Editing a nanobody against protein-L-isoaspartate O-methyltransferase

The target is protein-L-isoaspartate O-methyltransferase from Alphaproteobacteria.

Target sequence: MTHFDILRKNMVNSQLLPNAITSKELLNAFRQLKRESFVPASQQAMAYIDRDLQINISAKDGDERFLLDPMVQAKLIQAASVKPTDIVLDVACATGYSTALLAQLANMVVGIEANAKIAELAALHIEQQEIDNAVIICDPLADGYKKEAPYDVIVINGLVEQVPQELFDQLAEDGRLIAVEVSDKSTISAPLGHAFLYHKTHNVVAKRMIFDASPTKLDDFNKLVEFVL

Starting nanobody, numbered sequentially along the chain: QVQLQESGGGLVQAGGSLRLSCAVSGITVSTNFMYWYRQAPGKQRELVAIIMTDGITIYADSAKGRFTISRDNTKNTVYLQMDNLKPEDTAVYYCNAYVSGRDYWGQGTQVTVSS

Co-folded model of the target and the binder:
């Protein structure tokens, strides 16, 4: 058993199981997938910490990304109730870890990232893991990816100010979208998010709150600021 | 409820050693990840060391080989042994835990390393 195997077992036993992650298929996905393989060599020692991991992809402008802490990642995926027949859009897939987890559960996964260098790295990781039911797309996050729509599941991997209508339009009938939205009670020093599950039936989207989390914010989903001249 | 209290900082010459303590209440050090961070003047707070629930330790590159994180489960206390200290280790050192989506910080203890 390697050092990373011990850390990965610890992740399941100390971060997932105590926090109501009960899906056997999802737990198995976390046990099998080597999270360290999605992290640069200089940061691999931190792959299994219990908070978001900022990934430093060296280079300039917009190369920063994060992996969600394992508990929040697991709660988002579990709440989406992914089925083996589902087509999934994985928004802000970063280096491809969430896409690879989803690929073990779903029929097909489309991962999307806005930065070309990050998307290229995610695609490389998917290839290295020999995952044949996932593809990585480089496009603006808020646009989703219409060419493979509709999706049975959309997962957004970070804190957003709002979910754009375009993503709801890409949901299939009976489709689910899971996102963490900024709470009215958030402060700069104590950001607070509410995870909402959106469910589309008969072209109507209803939402319900499922858990609280404070993941790293995705500025791609900021509300527009209205200026008065 | 969750309270973290650091102690053991002070002034030390380069090459010297210090041992920091973090007394913890409201959570159990053996069932939570415990962190040491530091913040030098004018710089961002940076990670130093982690001790995981099963006792596995992780270190930032700047601390590796010189610092040792440990805990005493009977005293519910986390330690940072700092050896071969350098002037660049001068900072306020913070104990931290991330519990149920919230960061908990101690007040910090000053470490000053003279050249």
């Amino acid at each position: 058993m390697t050092h990373f195997d011990i850390l990965r077992k610890n992740m399941v036993n100390s971060q997932l199981l105590p926090n109501a992650i009960t899906s056997k298929e999802l737990l198995n996905a976390f046990r099998q997938l080597k999270r360290e393989s999605f992290v640069p060599a200089s940061q691999q020692a931190m792959a299994y910490i219990d908070r978001d991991l900022q990934i430093n992809i060296s280079a300039k402008d917009g190369d920063e990304r994060f992996l969600l802490d394992p508990m929040v990642q697991a709660k988002l995926i579990q709440a989406a109730s992914v089925k083996p027949t589902d087509i999934v859009l994985d928004v802000a897939c970063a280096t491809g870890y969430s896409t690879a987890l989803l690929a073990q559960l779903a029929n097909m996964v489309v991962g999307i990232e806005a930065n070309a260098k990050i998307a290229e790295l995610a695609a490389l990781h998917i290839e290295q893991q020999e995952i044949d039911n996932a593809v990585i797309i480089c496009d603006p996050l808020a646009d989703g990816y219409k060419k493979e729509a509709p999706y049975d599941v959309i997962v957004i991997n970070g804190l957003v100010e709002q979910v754009p209508q375009e993503l709801f339009d890409q949901l299939a009938e009976d489709g689910r979208l899971i996102a963490v939205e900024v709470s009215d009670k958030s402060t700069i020093s104590a950001p607070l998010g509410h995870a909402f599950l959106y469910h589309k039936t008969h072209n109507v989207v209803a939402k319900r709150m499922i858990f609280d989390a404070s993941p790293t914010k995705l500025d791609d989903f900021n509300k527009l600021v209205e200026f008065v001249l | 409820q969750v309270q973290l209290q650091e102690s053991g900082g002070g002034l030390v010459q380069a090459g010297g050693s210090l041992r920091l303590s973090c007394a913890v209440s409201g959570i159990t050090v053996s069932t939570n990840f415990m962190y040491w961070y530091r913040q030098a003047p004018g710089k961002q707070r940076e990670l130093v060391a982690i001790i995981m629930t099963d006792g596995i330790t992780i270190y930032a590159d700047s601390a590796k080989g010189r610092f040792t994180i440990s805990r005493d489960n009977t005293k519910n206390t986390v330690y940072l042994q700092m050896d071969n200290l350098k002037p660049e280790d001068t900072a306020v050192y913070y104990c931290n835990a991330y519990v149920s989506g919230r960061d908990y910080w101690g007040q910090g203890t000053q470490v000053t390393v003279s050249s």

All structures and binding effects here are computed rather than measured, and may be mistaken.

The first mutant carries D103E in the nanobody's CDR3, where D103 forms a salt bridge with target R51. The edit is predicted to be tolerated, without benefit, so the starting sequence remains the working design. E103 makes the same bridge, suggesting that either length of acidic side chain can reach the arginine.

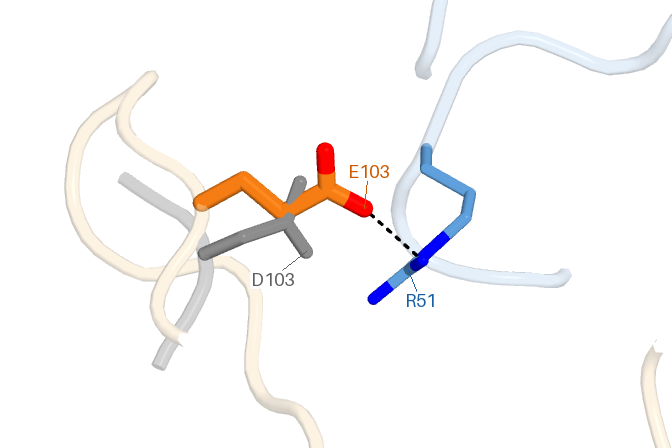
D103E beside target R51, with the old side chain gray, the new one orange and the target residue blue. Each close-up shows one of several predicted models, with close polar atoms joined by dashes; the text goes by what most predictions agree on, which may be fewer bonds.

F33Y adds a hydroxyl to a CDR1 ring that rests against target Q15, I49 and D50. Predicted affinity is higher, and this mutant becomes the working design. Y33 keeps that packing and hydrogen bonds to N10 and Q15 on a target helix, while binder T53 gains a hydrogen bond to target S14. Tyrosine probably suits the site because its hydroxyl can engage nearby amides without sacrificing the ring's contacts.

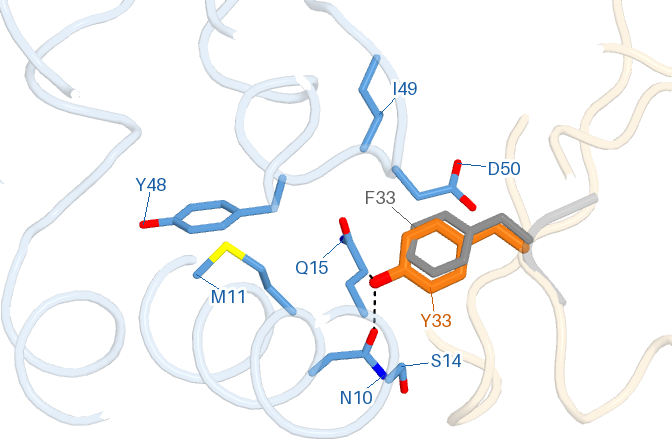
F33Y among target N10, Q15, I49 and D50.

In CDR2, I58F replaces a side chain touching target L7, A45 and M46. The mutant underperforms in silico and is set aside. Of those partners, F58 retains only A45. New contacts appear elsewhere, but binder M52 and D54 lose theirs with target N10. The ring may be too bulky here, shifting the neighboring loop.

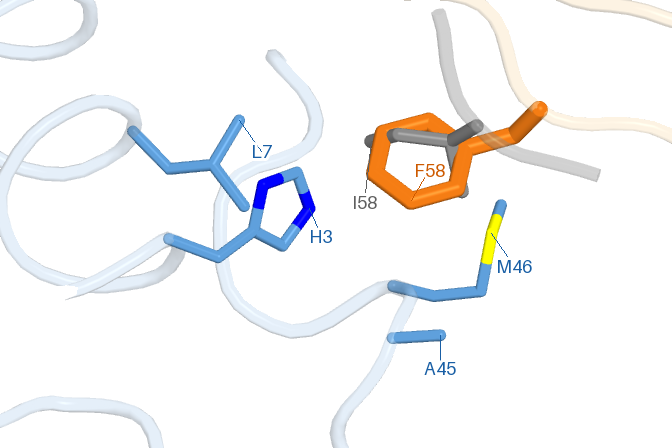
I58F with target H3, L7, A45 and M46.

I50V shortens a CDR2 residue that only grazes target M46 and I49. Predicted affinity is essentially unchanged, and I50 stays. V50 still brushes target I49; binder Y33 and Y35 gain contacts while T53 loses its hold on the target helix. These shifts may offset one another.

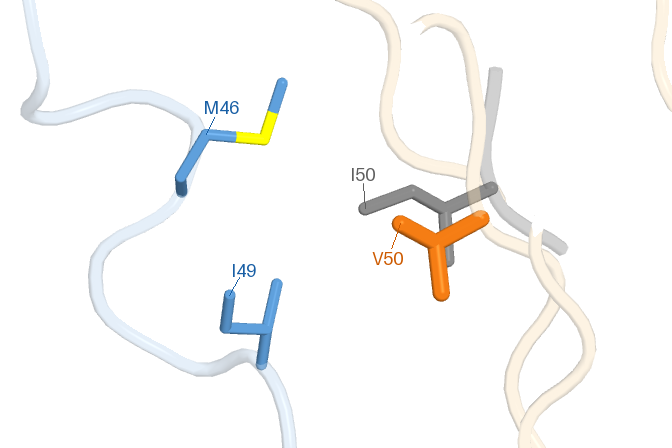
I50V near target M46 and I49.

Y98F removes the hydroxyl from a CDR3 ring lying against target R51. This edit is predicted to be tolerated but is not carried forward. F98 lies against the same arginine, so the hydroxyl appears dispensable.

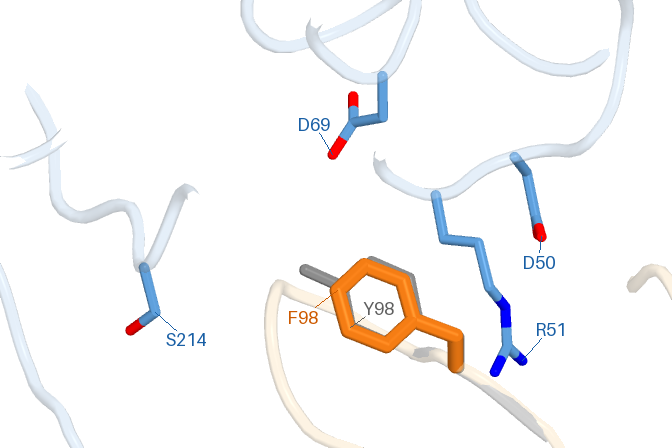
Y98F with target D50, R51, D69 and S214.

Y35F makes the same chemical change in CDR1, where Y35 hydrogen bonds to target D50 and leans on target R51. It is predicted to be severely damaging, and Y35 is retained. The mutant cannot be placed reliably on the target, so its contacts are unknown. Since only the hydroxyl is removed, the bond to D50 is probably an anchor of the interface.

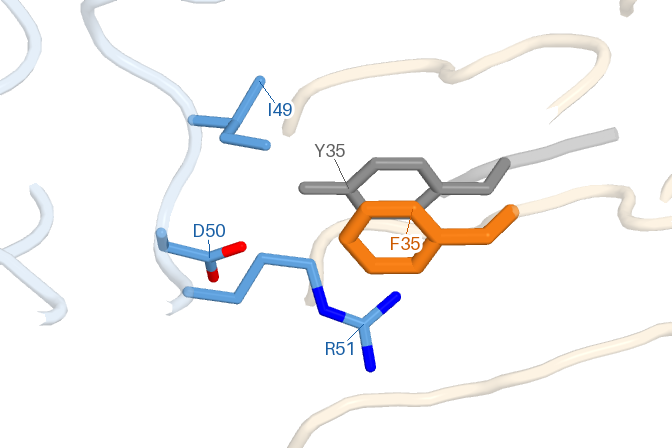
Y35F beside target I49, D50 and R51.

Y33T puts a small polar residue in place of the tyrosine that bonds to target N10 and Q15 and touches I49 and D50. Predicted affinity is far lower, and the edit is dropped. No dependable bound arrangement emerges. Threonine has a hydroxyl too, but presumably lacks both the reach and the packing surface of the ring.

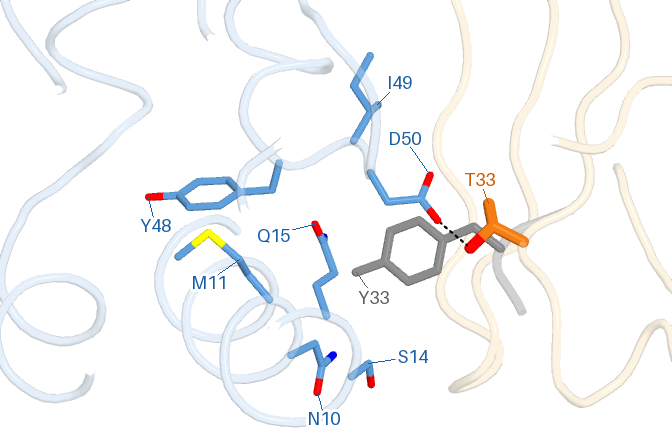
Y33T among target N10, Q15, I49 and D50.

D54S removes the charge from a CDR2 residue that hydrogen bonds to target N10. The mutant underperforms the working design in silico, so D54 remains. S54 still bonds to N10, but binder T53 loses its hydrogen bonds to target N10 and S14, and binder M52 loses contact with N10. Aspartate may help hold its neighbors against the helix.

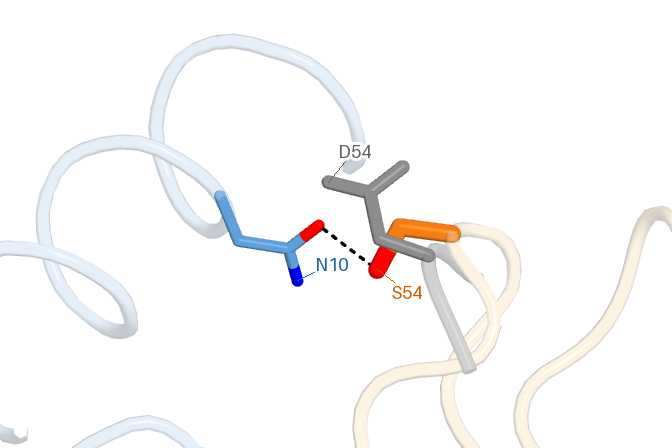
D54S next to target N10.

With Y33D, a short acid replaces the CDR1 ring spanning target N10, Q15, I49 and D50. The edit is predicted to be strongly damaging and is discarded. The modelled complex is too uncertain to show contacts. Loss of the ring is a likely cause, as with threonine, and repulsion from target D50 could add to it.

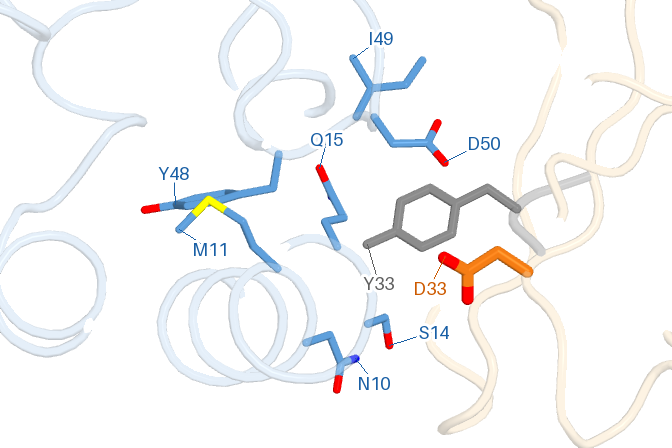
Y33D among target N10, Q15, I49 and D50.

Y98H exchanges the CDR3 tyrosine resting on target R51 for a smaller, more polar ring. Predicted affinity hardly moves, and the working design keeps Y98. H98 contacts target D50 and R51 and hydrogen bonds to target D69 and the D50 backbone. The new bonds may only repay the cost of displacing water; what tyrosine, phenylalanine and histidine share here is a ring against the arginine.

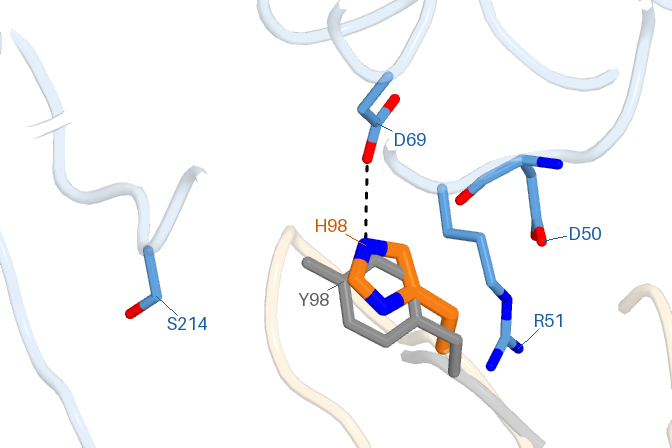
Y98H with target D50, R51, D69 and S214.

Also in CDR3, N96G deletes a side chain that hydrogen bonds to target R51. This mutant underperforms by a wide margin in silico, and N96 stays. Its position on the target is unresolved. The missing bond could be responsible, as could glycine's flexibility at the base of the loop.

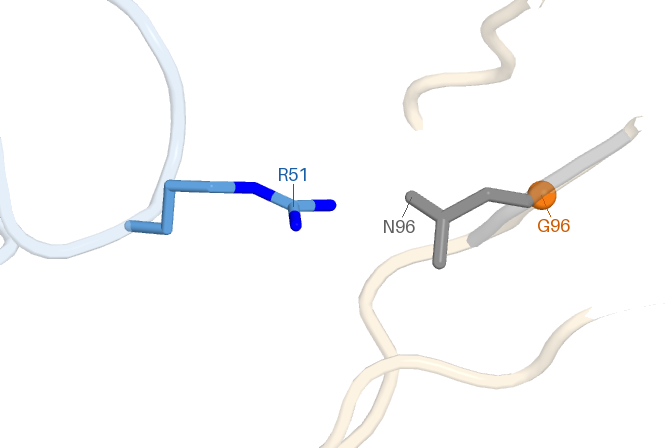
N96G laid onto the working design's pose, beside target R51.

G55D adds an acidic side chain at a CDR2 position with no persistent target contact. The edit is predicted to be advantageous and joins F33Y in the working design. D55 makes no lasting contact either. Nearby, target N10 gains a hydrogen bond to the binder's T53 backbone and loses one to binder D54, while binder I56 trades target L7 for N10. The loop may settle differently, but the contacts do not clearly explain the gain.

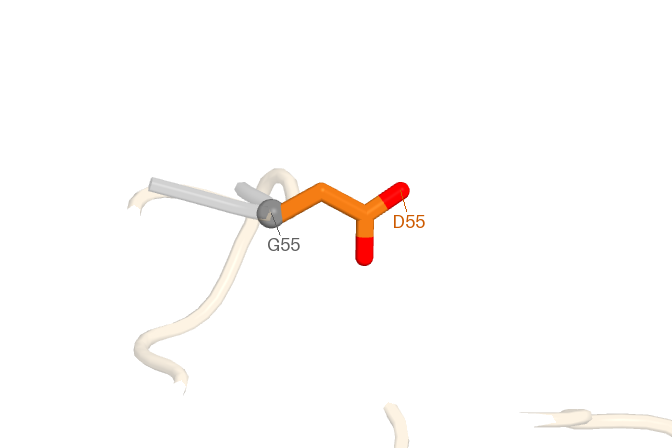
G55D, with no target residue close enough to be drawn.

I58V trims a methyl group from the CDR2 residue now touching target L7 and M46. The mutant outperforms the working design in silico and takes its place. V58 sits against target L7 and A45, and the binder's T57 backbone bonds to target H3. Binder Y35 takes over contact with target I49 from Y33 and adds a bond to the target's D50 backbone. Together with the phenylalanine result, this suggests that less bulk at position 58 lets the surrounding surfaces fit better.

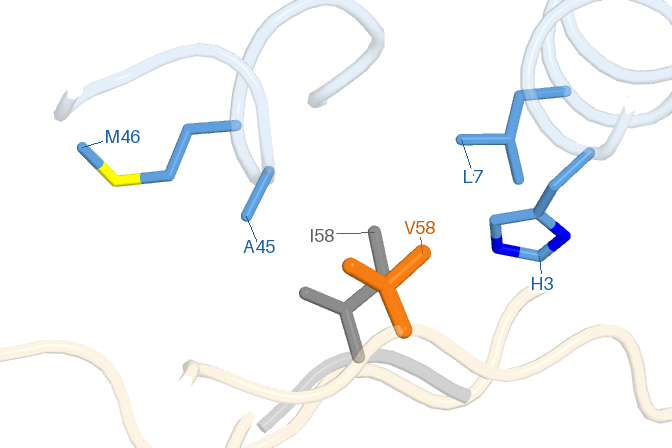
I58V with target H3, L7, A45 and M46.

Y33F restores the original CDR1 residue, removing the hydroxyl that bonds to target N10 and Q15. Predicted affinity is lower, so tyrosine is kept. F33 still touches target Q15 and D50, but those hydrogen bonds vanish, as do the bonds from binder T53 to target S14 and binder T57 to target H3. The hydroxyl thus seems to matter even after CDR2 has changed.

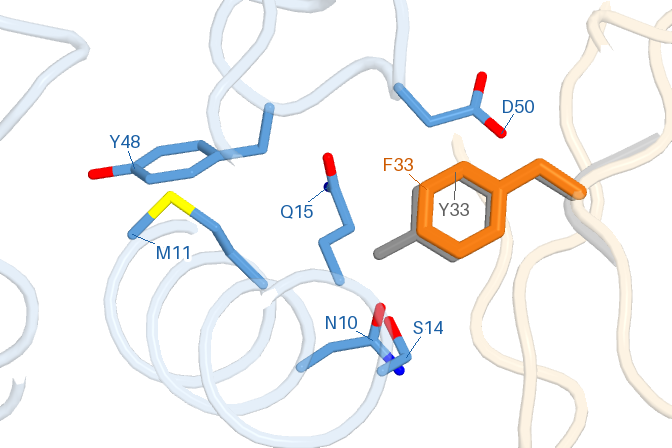
Y33F among target N10, S14, Q15 and D50.

D103E is now made in the updated working design, where D103 still pairs with target R51. It is predicted to be tolerated, with no gain, and D103 stays. Glutamate again preserves the salt bridge, which probably accounts for the even result.

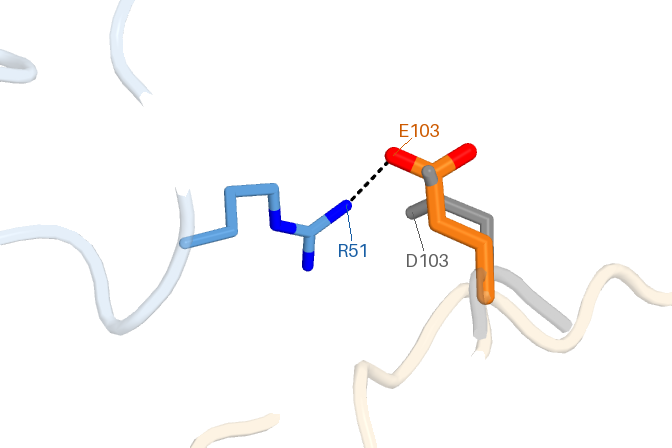
D103E beside target R51.

The best design overall is F33Y/G55D/I58V, with a confidently modelled interface and far higher predicted affinity than the start.

Final sequence: QVQLQESGGGLVQAGGSLRLSCAVSGITVSTNYMYWYRQAPGKQRELVAIIMTDDITVYADSAKGRFTISRDNTKNTVYLQMDNLKPEDTAVYYCNAYVSGRDYWGQGTQVTVSS

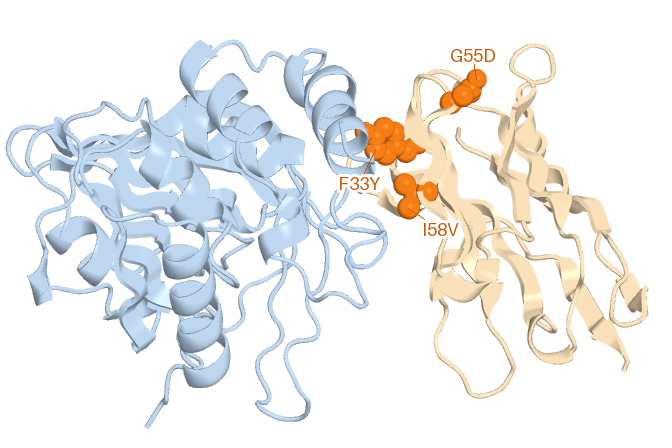
The whole final complex, with the target pale blue, the binder pale orange and the F33Y/G55D/I58V side chains as orange spheres.

The predictions favor a binder that engages both the target loop around D50 and R51 and the helix bearing N10, S14 and Q15. At the loop, they favor tyrosine at binder position 35, with its hydroxyl on D50, and asparagine at 96, bonded to R51. That arginine also meets a ring at binder position 98 and an acid at 103. Conservative swaps are tolerated at both, although removing the ring or the charge is untested.

At the helix, the predictions favor tyrosine at binder position 33, for both ring and hydroxyl, supported by hydrogen bonds from T53. They prefer aspartate to serine at 54 and to glycine at 55, and a small hydrophobic residue, valine, at 58; position 50 accepts isoleucine or valine. An aromatic ring at 58 is best avoided, and the largest predicted losses come from a short side chain at 33, a missing hydroxyl at 35 or glycine at 96.